# Tuning a nanobody against a haloacid dehalogenase-like hydrolase

The target was a haloacid dehalogenase-like hydrolase from Rubrobacteraceae: MNVFFDIQGTLVCGGRARPHVREVFETLTREGHRVYLWSSGGRAYANSAAALLGVEDLVLECFSKSSYLPVSVDFVVDDYPDLVAMHGGHTVPFFDGDPEDDGLLAALDAVRKAAANGYSPDG

The starting binder was a 117-residue nanobody: EVQLVESGGGLVQPGGSLTLSCAASGFTVSDALMAWYRQAPGKKRELVAYIDLEESTAYMKSVKGRFTISRDNAKNSVYLQMNSLRAEDTAVYYCAARDFKKKDRYWGQGTLVTVSS

This is the structural model for those sequences.
Amino acid sequence: MNVFFDIQGTLVCGGRARPHVREVFETLTREGHRVYLWSSGGRAYANSAAALLGVEDLVLECFSKSSYLPVSVDFVVDDYPDLVAMHGGHTVPFFDGDPEDDGLLAALDAVRKAAANGYSPDG
Amino acid sequence: EVQLVESGGGLVQPGGSLTLSCAASGFTVSDALMAWYRQAPGKKRELVAYIDLEESTAYMKSVKGRFTISRDNAKNSVYLQMNSLRAEDTAVYYCAARDFKKKDRYWGQGTLVTVSS
């Protein structure tokens, strides 16, 4: 699946990274998913966030939040429930800087569940 | 004080068109994610369309290709052009704004769109 992550409130809070970003992106990539970032703040902000998070090697491309991207938006990880409802995916709690946060591990489990239900009929 | 004022709702026949307007005050529309929501009787409010800070747009599946969201920065306003209207588009339509950094959300009072023969 093409998995799209929001940034502000999903991956970062005030310049602080949410726990497990790199681990989750590596795992998604190993399991055959494609990882993208997108932001309502635009492409340039999303590119800067990938650099800050140290995940430029794992993120295929950064976008604005558009219905007209050159790739399909298959699964969204976002703290904004209405956007998740529009595109399909998993809502994470807004990241408030807690170093014990495990919201991205829950998102990884949600991607795995979606892939098992819809993307692997042969198993 | 942030205010969003919708207008342009009304009664229209199936296949018809309407333009909704949202005039904003208390903030600059180009600094926010601007959106249209709708709520049909007995249903949950749902996100219809949004326009981001870079003017990238997104739409719910059932309206993509029929509805167009746009922004006029000079008038500090957002619009929803609705074409090929169907009975299922009948709802109260709300303009909404979401601050990019703080994620605060503001709502208008709504404008009724009725699609009926």
């Amino acid at each position: 699946m093409n998995v799209f992550f929001d940034i502000q409130g999903t991956l970062v809070c005030g310049g602080r990274a949410r726990p497990h970003v790199r681990e989750v992106f590596e795992t998604l990539t190993r399991e055959g998913h494609r990882v993208y970032l997108w932001s309502s703040g635009g492409r340039a902000y999303a590119n800067s966030a990938a650099a800050l998070l140290g995940v430029e090697d794992l993120v295929l491309e950064c976008f604005s939040k558009s219905s007209y991207l050159p790739v399909s938006v298959d699964f969204v990880v976002d703290d904004y429930p209405d956007l998740v409802a529009m595109h399909g995916g998993h809502t994470v709690p807004f990241f408030d800087g807690d170093p014990e946060d495990d919201g991205l591990l829950a998102a990884l489990d949600a991607v795995r569940k979606a892939a098992a239900n819809g993307y692997s009929p042969d198993g | 004080e942030v205010q969003l004022v919708e207008s342009g709702g009304g009664l229209v026949q199936p296949g018809g068109s309407l333009t909704l307007s949202c005039a904003a005050s208390g903030f600059t529309v180009s600094d926010a994610l601007m959106a249209w929501y709708r709520q049909a009787p007995g249903k949950k409010r749902e996100l219809v369309a949004y326009i981001d800070l870079e003017e990238s747009t997104a739409y719910m599946k059932s309206v993509k290709g029929r509805f167009t969201i746009s922004r006029d920065n000079a008038k500090n306003s957002v619009y929803l052009q609705m074409n090929s209207l169907r009975a299922e588009d009948t709802a109260v339509y709300y303009c909404a704004a979401r601050d990019f950094k703080k994620k605060d959300r503001y709502w208008g009072q709504g404008t009724l769109v009725t699609v009926s023969s």

In the starting model, the nanobody's CDR2 loop lay along the target's Ser40 to Gly42 and Ser64 to Tyr68 stretches. CDR3 reached target Gln8, Tyr45, Asp79 and Phe94, while framework residues met target Tyr80, Asp82 and Met86. Numbering is sequential along each chain and follows no antibody scheme.

Nothing here was measured: every structure and every effect on binding was predicted.

## Phe100Pro

Binder Phe100, in CDR3, rested against target Ser40, Gly41 and Tyr45. The predicted verdict on Phe100Pro was strongly affinity-reducing, and the starting design stayed ahead.

No reliable binding pose emerged. Proline removed the aromatic ring and constrained the backbone, and either change could have unseated the loop.

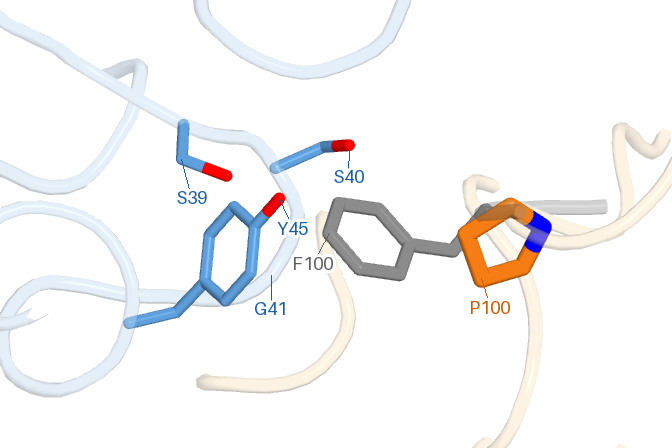
Phe100Pro laid onto the earlier pose, with the old side chain in gray, the new one in orange and target Ser39, Ser40, Gly41 and Tyr45 in blue. These views use one predicted model apiece and draw its polar contacts as dashes; a bond that most other predictions lack is treated as absent in the text.

## Ser56Arg and Tyr59Arg

Binder Ser56 hydrogen-bonded to target Ser64, while binder Tyr59 leaned on target Tyr68 and bonded through its backbone to Ser67. Carrying both arginines, the nanobody was predicted to bind far worse than the starting design.

It could not be placed with confidence. Long, charged side chains may have suited this closely fitted stretch poorly, but their effects could not be separated.

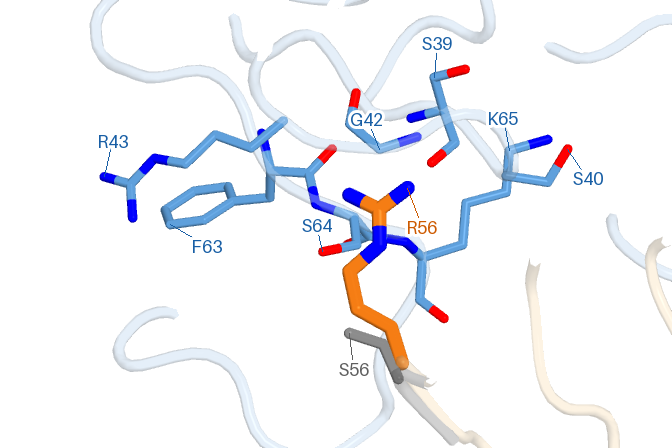
Ser56Arg overlaid on the earlier pose near target Arg43, Phe63, Ser64 and Lys65.

## Asp52Val and Lys101Tyr

Binder Asp52 touched target Ser40 and hydrogen-bonded to the backbone of Lys65, while binder Lys101 only grazed target Gln8. This pair amounted to a predicted upgrade, and the variant became the best design so far.

Val52 kept the Ser40 contact, and Tyr101 still only grazed Gln8. Binder positions 50 and 52 lost their bonds to the Lys65 backbone, while the backbone of binder Thr57 gained one to target Ser66. Removing a partly buried charge may have let CDR2 settle, although neither mutation was tested alone.

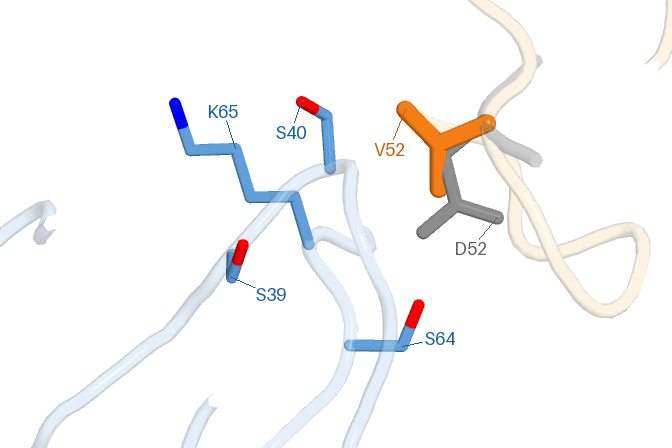
Asp52Val beside target Ser39, Ser40, Ser64 and Lys65.

## Val52Ile and Ala58Gln

Binder Val52 sat against target Ser40, and binder Ala58 against target Ser66 and Ser67. Once Val52Ile and Ala58Gln were in place, modelled binding was much looser than for the best design so far.

The complex had no dependable arrangement. Both side chains grew, suggesting crowding at one or both sites.

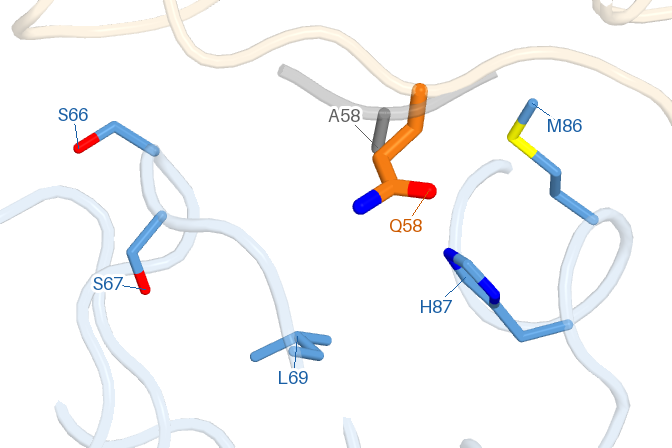
Ala58Gln among target Ser66, Ser67, Leu69, Met86 and His87.

## Glu54Tyr

Binder Glu54, in CDR2, made only glancing contact with target Gly42, Arg43, Ala44 and Ser64. Introducing Glu54Tyr gave far weaker predicted binding.

No trustworthy pose resulted, and the faint original contacts did little to explain why. Perhaps the bulky ring could not fit beside the target's surface as a flexible glutamate could.

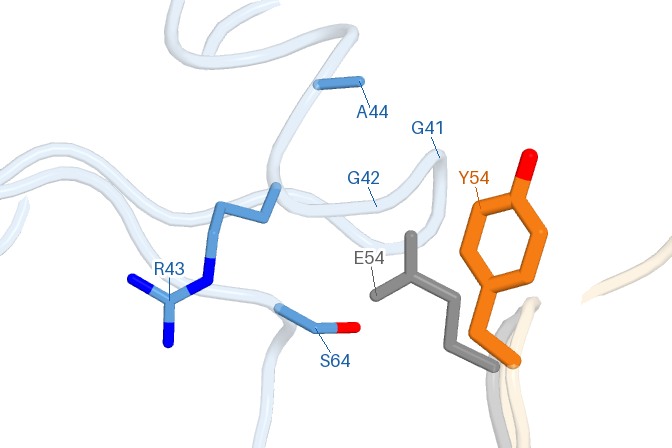
Glu54Tyr superimposed on the earlier pose beside target Gly42, Arg43, Ala44 and Ser64.

## Ser56Arg and Thr57Tyr

Binder Ser56 bonded to target Ser64, and the backbone of binder Thr57 hydrogen-bonded to target Ser66 and the backbone of Ser67. The prediction marked this pair as sharply affinity-reducing.

The binding geometry was uncertain. Arg56 had now appeared in two poor variants, making it a suspect, but each time another mutation could have been responsible.

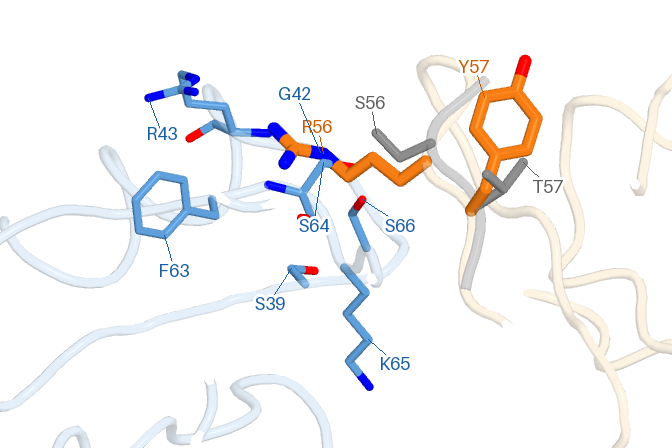
Ser56Arg and Thr57Tyr laid onto the earlier pose near target Arg43, Ser64, Lys65 and Ser66.

## Tyr50Asn

Binder Tyr50 nestled against target Lys65, Leu83 and Met86 and hydrogen-bonded to His87. With Tyr50Asn, computed binding was severely impaired relative to the best design so far.

The nanobody found no convincing position. Asparagine can form hydrogen bonds, but it was probably too short and polar to replace a ring spanning the target's loop and hydrophobic helix face.

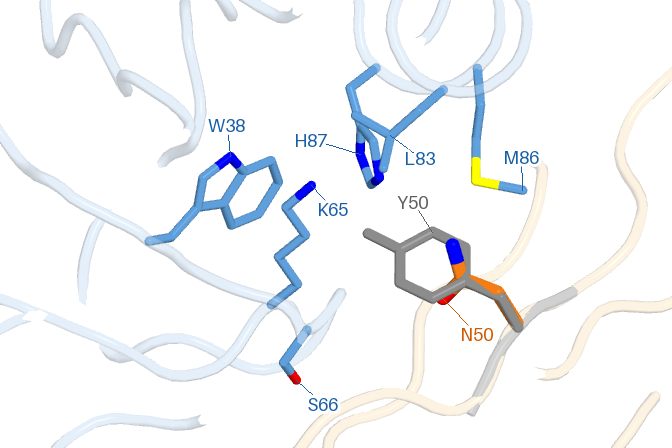
Tyr50Asn overlaid on the earlier pose among target Trp38, Lys65, Leu83, Met86 and His87.

## Tyr101Phe

Binder Tyr101, in CDR3, lightly brushed target Gln8. Tyr101Phe was best read as neutral for predicted binding, and tyrosine stayed.

Phe101 skimmed target Gln8 and Phe94. The tyrosine hydroxyl therefore seemed to contribute little at this edge of the interface.

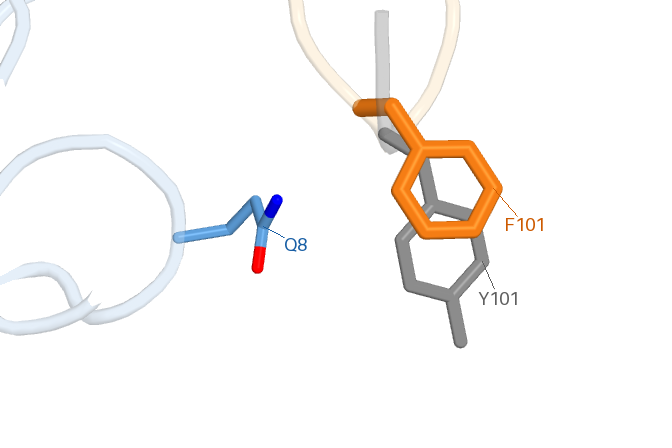
Tyr101Phe next to target Gln8.

## Ser56Ala

Binder Ser56 offered a hydrogen bond to target Ser64. Once alanine took its place, the nanobody was expected to bind about as before, and the mutation was not kept.

Ala56 made only faint contact with target Ser64, Lys65 and Ser66, while binder Glu54 picked up a bond to Ser64. That handover may have compensated for the missing hydroxyl.

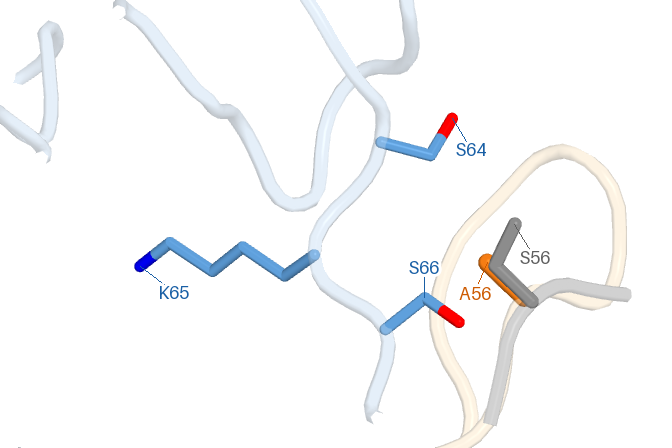
Ser56Ala alongside target Ser64, Lys65 and Ser66.

## Tyr59Trp

Binder Tyr59 lay against target Tyr68, with its backbone bonded to Ser67. Introducing Tyr59Trp led to looser predicted binding.

Trp59 kept both interactions and also pressed on Ser67. However, the binder's framework Lys64 lost its bond to the Ser67 backbone and its packing against Ser67 and Tyr68. The larger ring apparently gained contact at a neighbour's expense.

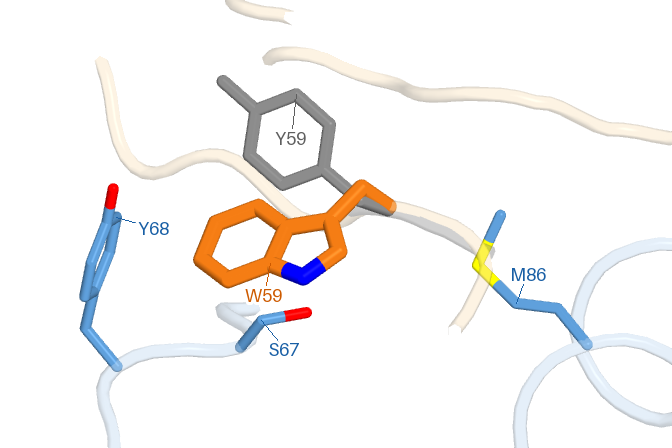
Tyr59Trp with target Ser67, Tyr68 and Met86.

## Val52Leu

Binder Val52 rested on target Ser40. The computed verdict on Val52Leu was a large loss of affinity.

No well-defined complex emerged. Both residues are hydrophobic, so shape was the likely problem: leucine reaches farther and branches farther out, which this spot may not have accommodated.

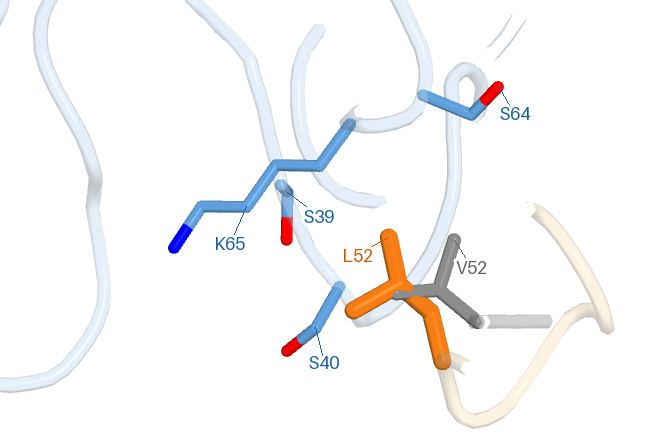
Val52Leu near target Ser39, Ser40, Ser64 and Lys65.

## Arg98Trp

Binder Arg98, in CDR3, formed a salt bridge with target Asp79 and lay against Tyr80. Carrying Arg98Trp, the nanobody fell far behind the best design so far in predicted binding.

Its placement was unreliable. Tryptophan could in principle pack against a tyrosine, but it has no positive charge for Asp79, and its rigid bulk may have added to the cost.

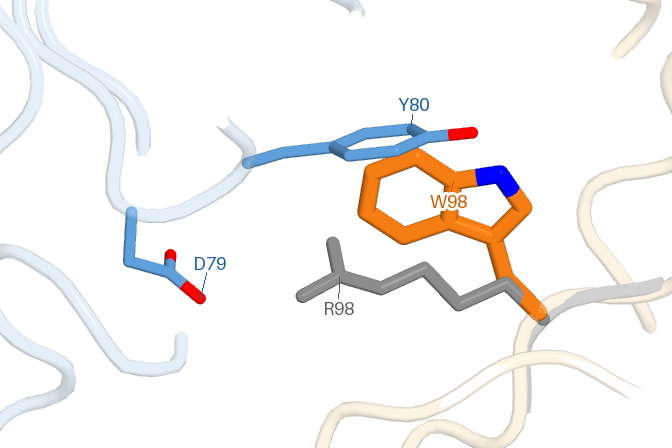
Arg98Trp superimposed on the earlier pose beside target Asp79 and Tyr80.

## Ala58Gln

Binder Ala58 tucked against target Ser66 and Ser67. On its own, Ala58Gln was a major downgrade to modelled binding.

There was no credible pose to inspect, but a space suited to a methyl group probably could not hold glutamine. This mutation was enough to account for the earlier result with Val52Ile, leaving isoleucine's own effect unknown.

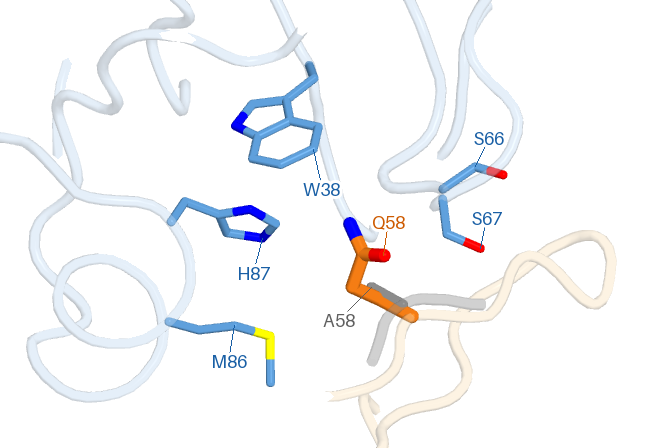
Ala58Gln with target Trp38, Ser66, Ser67, Met86 and His87.

## Tyr50Pro and Arg98Ile

Binder Tyr50 engaged target Lys65, Leu83, Met86 and His87, while binder Arg98 met target Asp79 and Tyr80. Once both were replaced, the nanobody was predicted to bind much more loosely.

Its position on the target was unresolved. Losing both the ring and the charge was a plausible cause, consistent with the single mutations at these sites, though each one's share was unclear.

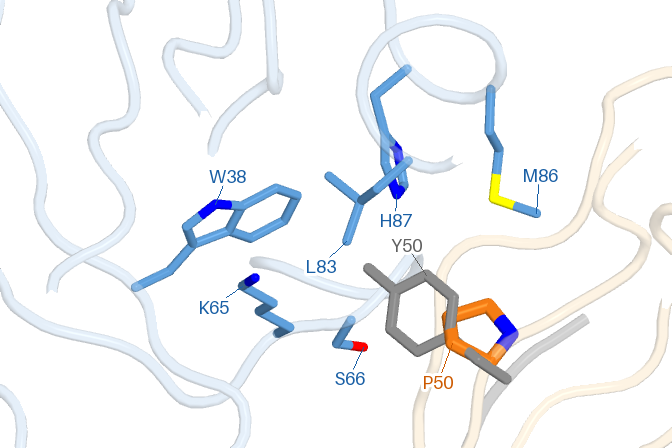
Tyr50Pro laid onto the earlier pose among target Lys65, Leu83, Met86 and His87.

## Ser56Thr and Tyr59Met

Binder Ser56 bonded to target Ser64, and binder Tyr59 met target Ser67 with its backbone while leaning on Tyr68. Introducing the pair weakened predicted binding.

Thr56 kept its hydrogen bond and added packing against target Ser64 and Ser66. Met59 kept the backbone bond but lost the Tyr68 contact, and binder Lys64 no longer rested on Ser67. The missing aromatic ring seemed the likelier cause, but it was not isolated.

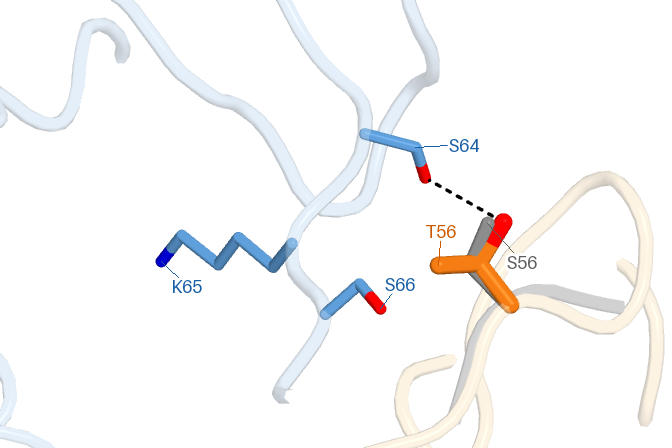
Ser56Thr beside target Ser64, Lys65 and Ser66.

## Leu33Thr

Binder Leu33, in CDR1, touched target Tyr80. The prediction classed Leu33Thr as roughly affinity-neutral, so leucine remained.

Thr33 gave up that contact and only just reached target Ser40, while binder Ser56 gained packing against target Ser66. Leucine's contribution may have been small, or offset by that adjustment.

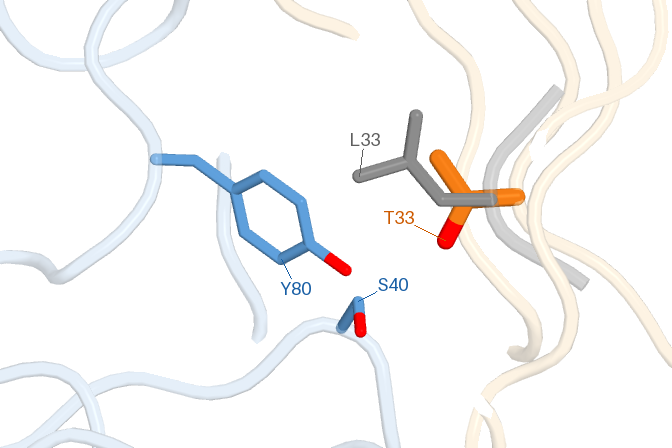
Leu33Thr near target Ser40 and Tyr80.

## Lys103Pro

Binder Lys103, in CDR3, hydrogen-bonded to the backbone of target Gln8 and lay against Gln8 and Phe94. Carrying Lys103Pro, the nanobody improved in predicted binding and became the best design so far.

Pro103 retained only the Phe94 contact, while binder Arg105 gained packing against target Tyr80. Proline may have steadied a useful loop shape while offering a compact, nonpolar surface to Phe94. The contrast with Phe100Pro showed how much its effect depended on position.

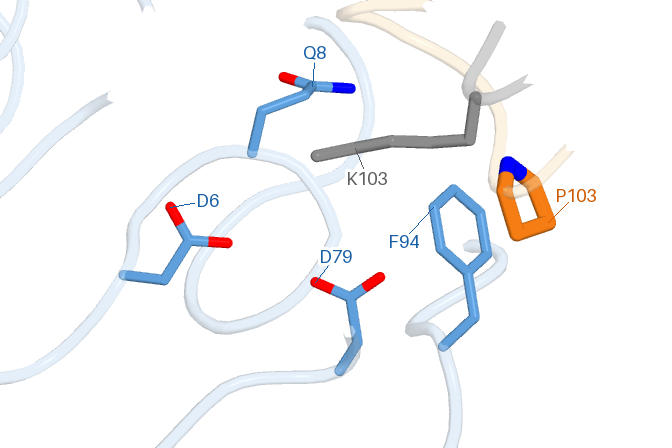
Lys103Pro among target Asp6, Gln8, Asp79 and Phe94.

## Glu54Asp

In the design containing Pro103, binder Glu54 touched target Gly42 and hydrogen-bonded to the backbone of Arg43. Once Glu54Asp was in place, modelled binding was tighter, and the mutation was kept.

Asp54 bonded to target Ser64 instead. Binder Tyr50 gained packing against target His87, while binder Leu53 lost its contact with target Gly41. The shorter, less flexible acid probably fitted better, in keeping with the poor result for bulky tyrosine here.

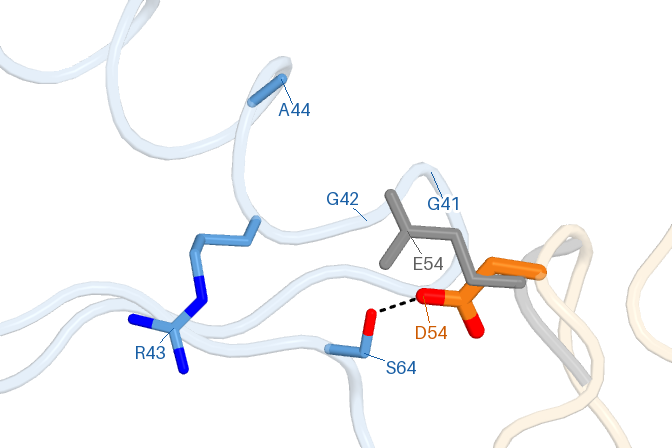
Glu54Asp beside target Gly41, Gly42, Arg43, Ala44 and Ser64.

## The best design overall

The best design combined Asp52Val, Glu54Asp, Lys101Tyr and Lys103Pro, and its predicted binding was far better than that of the start.

Its sequence was: EVQLVESGGGLVQPGGSLTLSCAASGFTVSDALMAWYRQAPGKKRELVAYIVLDESTAYMKSVKGRFTISRDNAKNSVYLQMNSLRAEDTAVYYCAARDFYKPDRYWGQGTLVTVSS

Its interface was modelled with confidence and extended beyond the CDRs. In the binder's framework, Tyr37 hydrogen-bonded to target Tyr80 and Asp82, Leu47 lay against target Asp82 and Met86, and Lys61 formed a salt bridge with target Asp122.

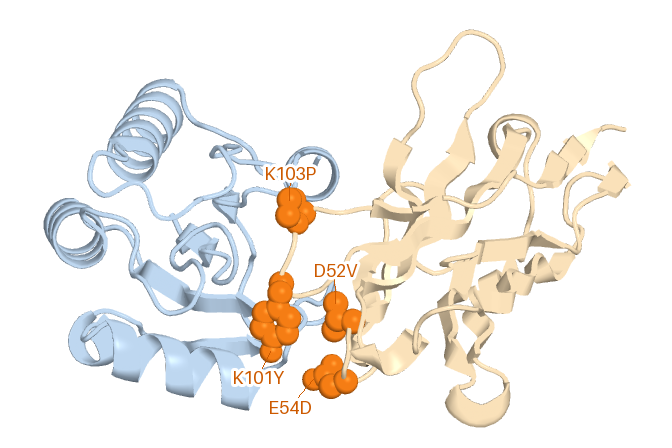
The whole final complex, with the target in pale blue, the binder in pale orange and side chains that differ from the start as orange spheres.

## What this target wanted from a binder

The predictions favored aromatic anchors at binder positions 50 and 100: tyrosine against target Lys65, Leu83, Met86 and His87, and phenylalanine against target Gly41 and Tyr45. They also favored positive charge facing the target's acids, with binder Arg98 at Asp79. Binder Arg105 paired similarly with Asp82, though it was never varied.

Along the binder's CDR2, they favored a close fit: compact Val52, short Asp54, tiny Ala58, and a Tyr59 that covered target Tyr68 while leaving room for binder Lys64. Hydrogen bonds from the binder's backbone tied this stretch to target Ser40, Ser66 and Ser67. In CDR3, proline suited position 103, and either tyrosine or phenylalanine served at 101. Binder Thr33 and Ala56 were also tolerated.

The predictions argued against extra bulk at binder positions 52, 54, 58 and 59, against giving up the rings at 50 and 100 or the arginine at 98, and, less certainly, against arginine at 56.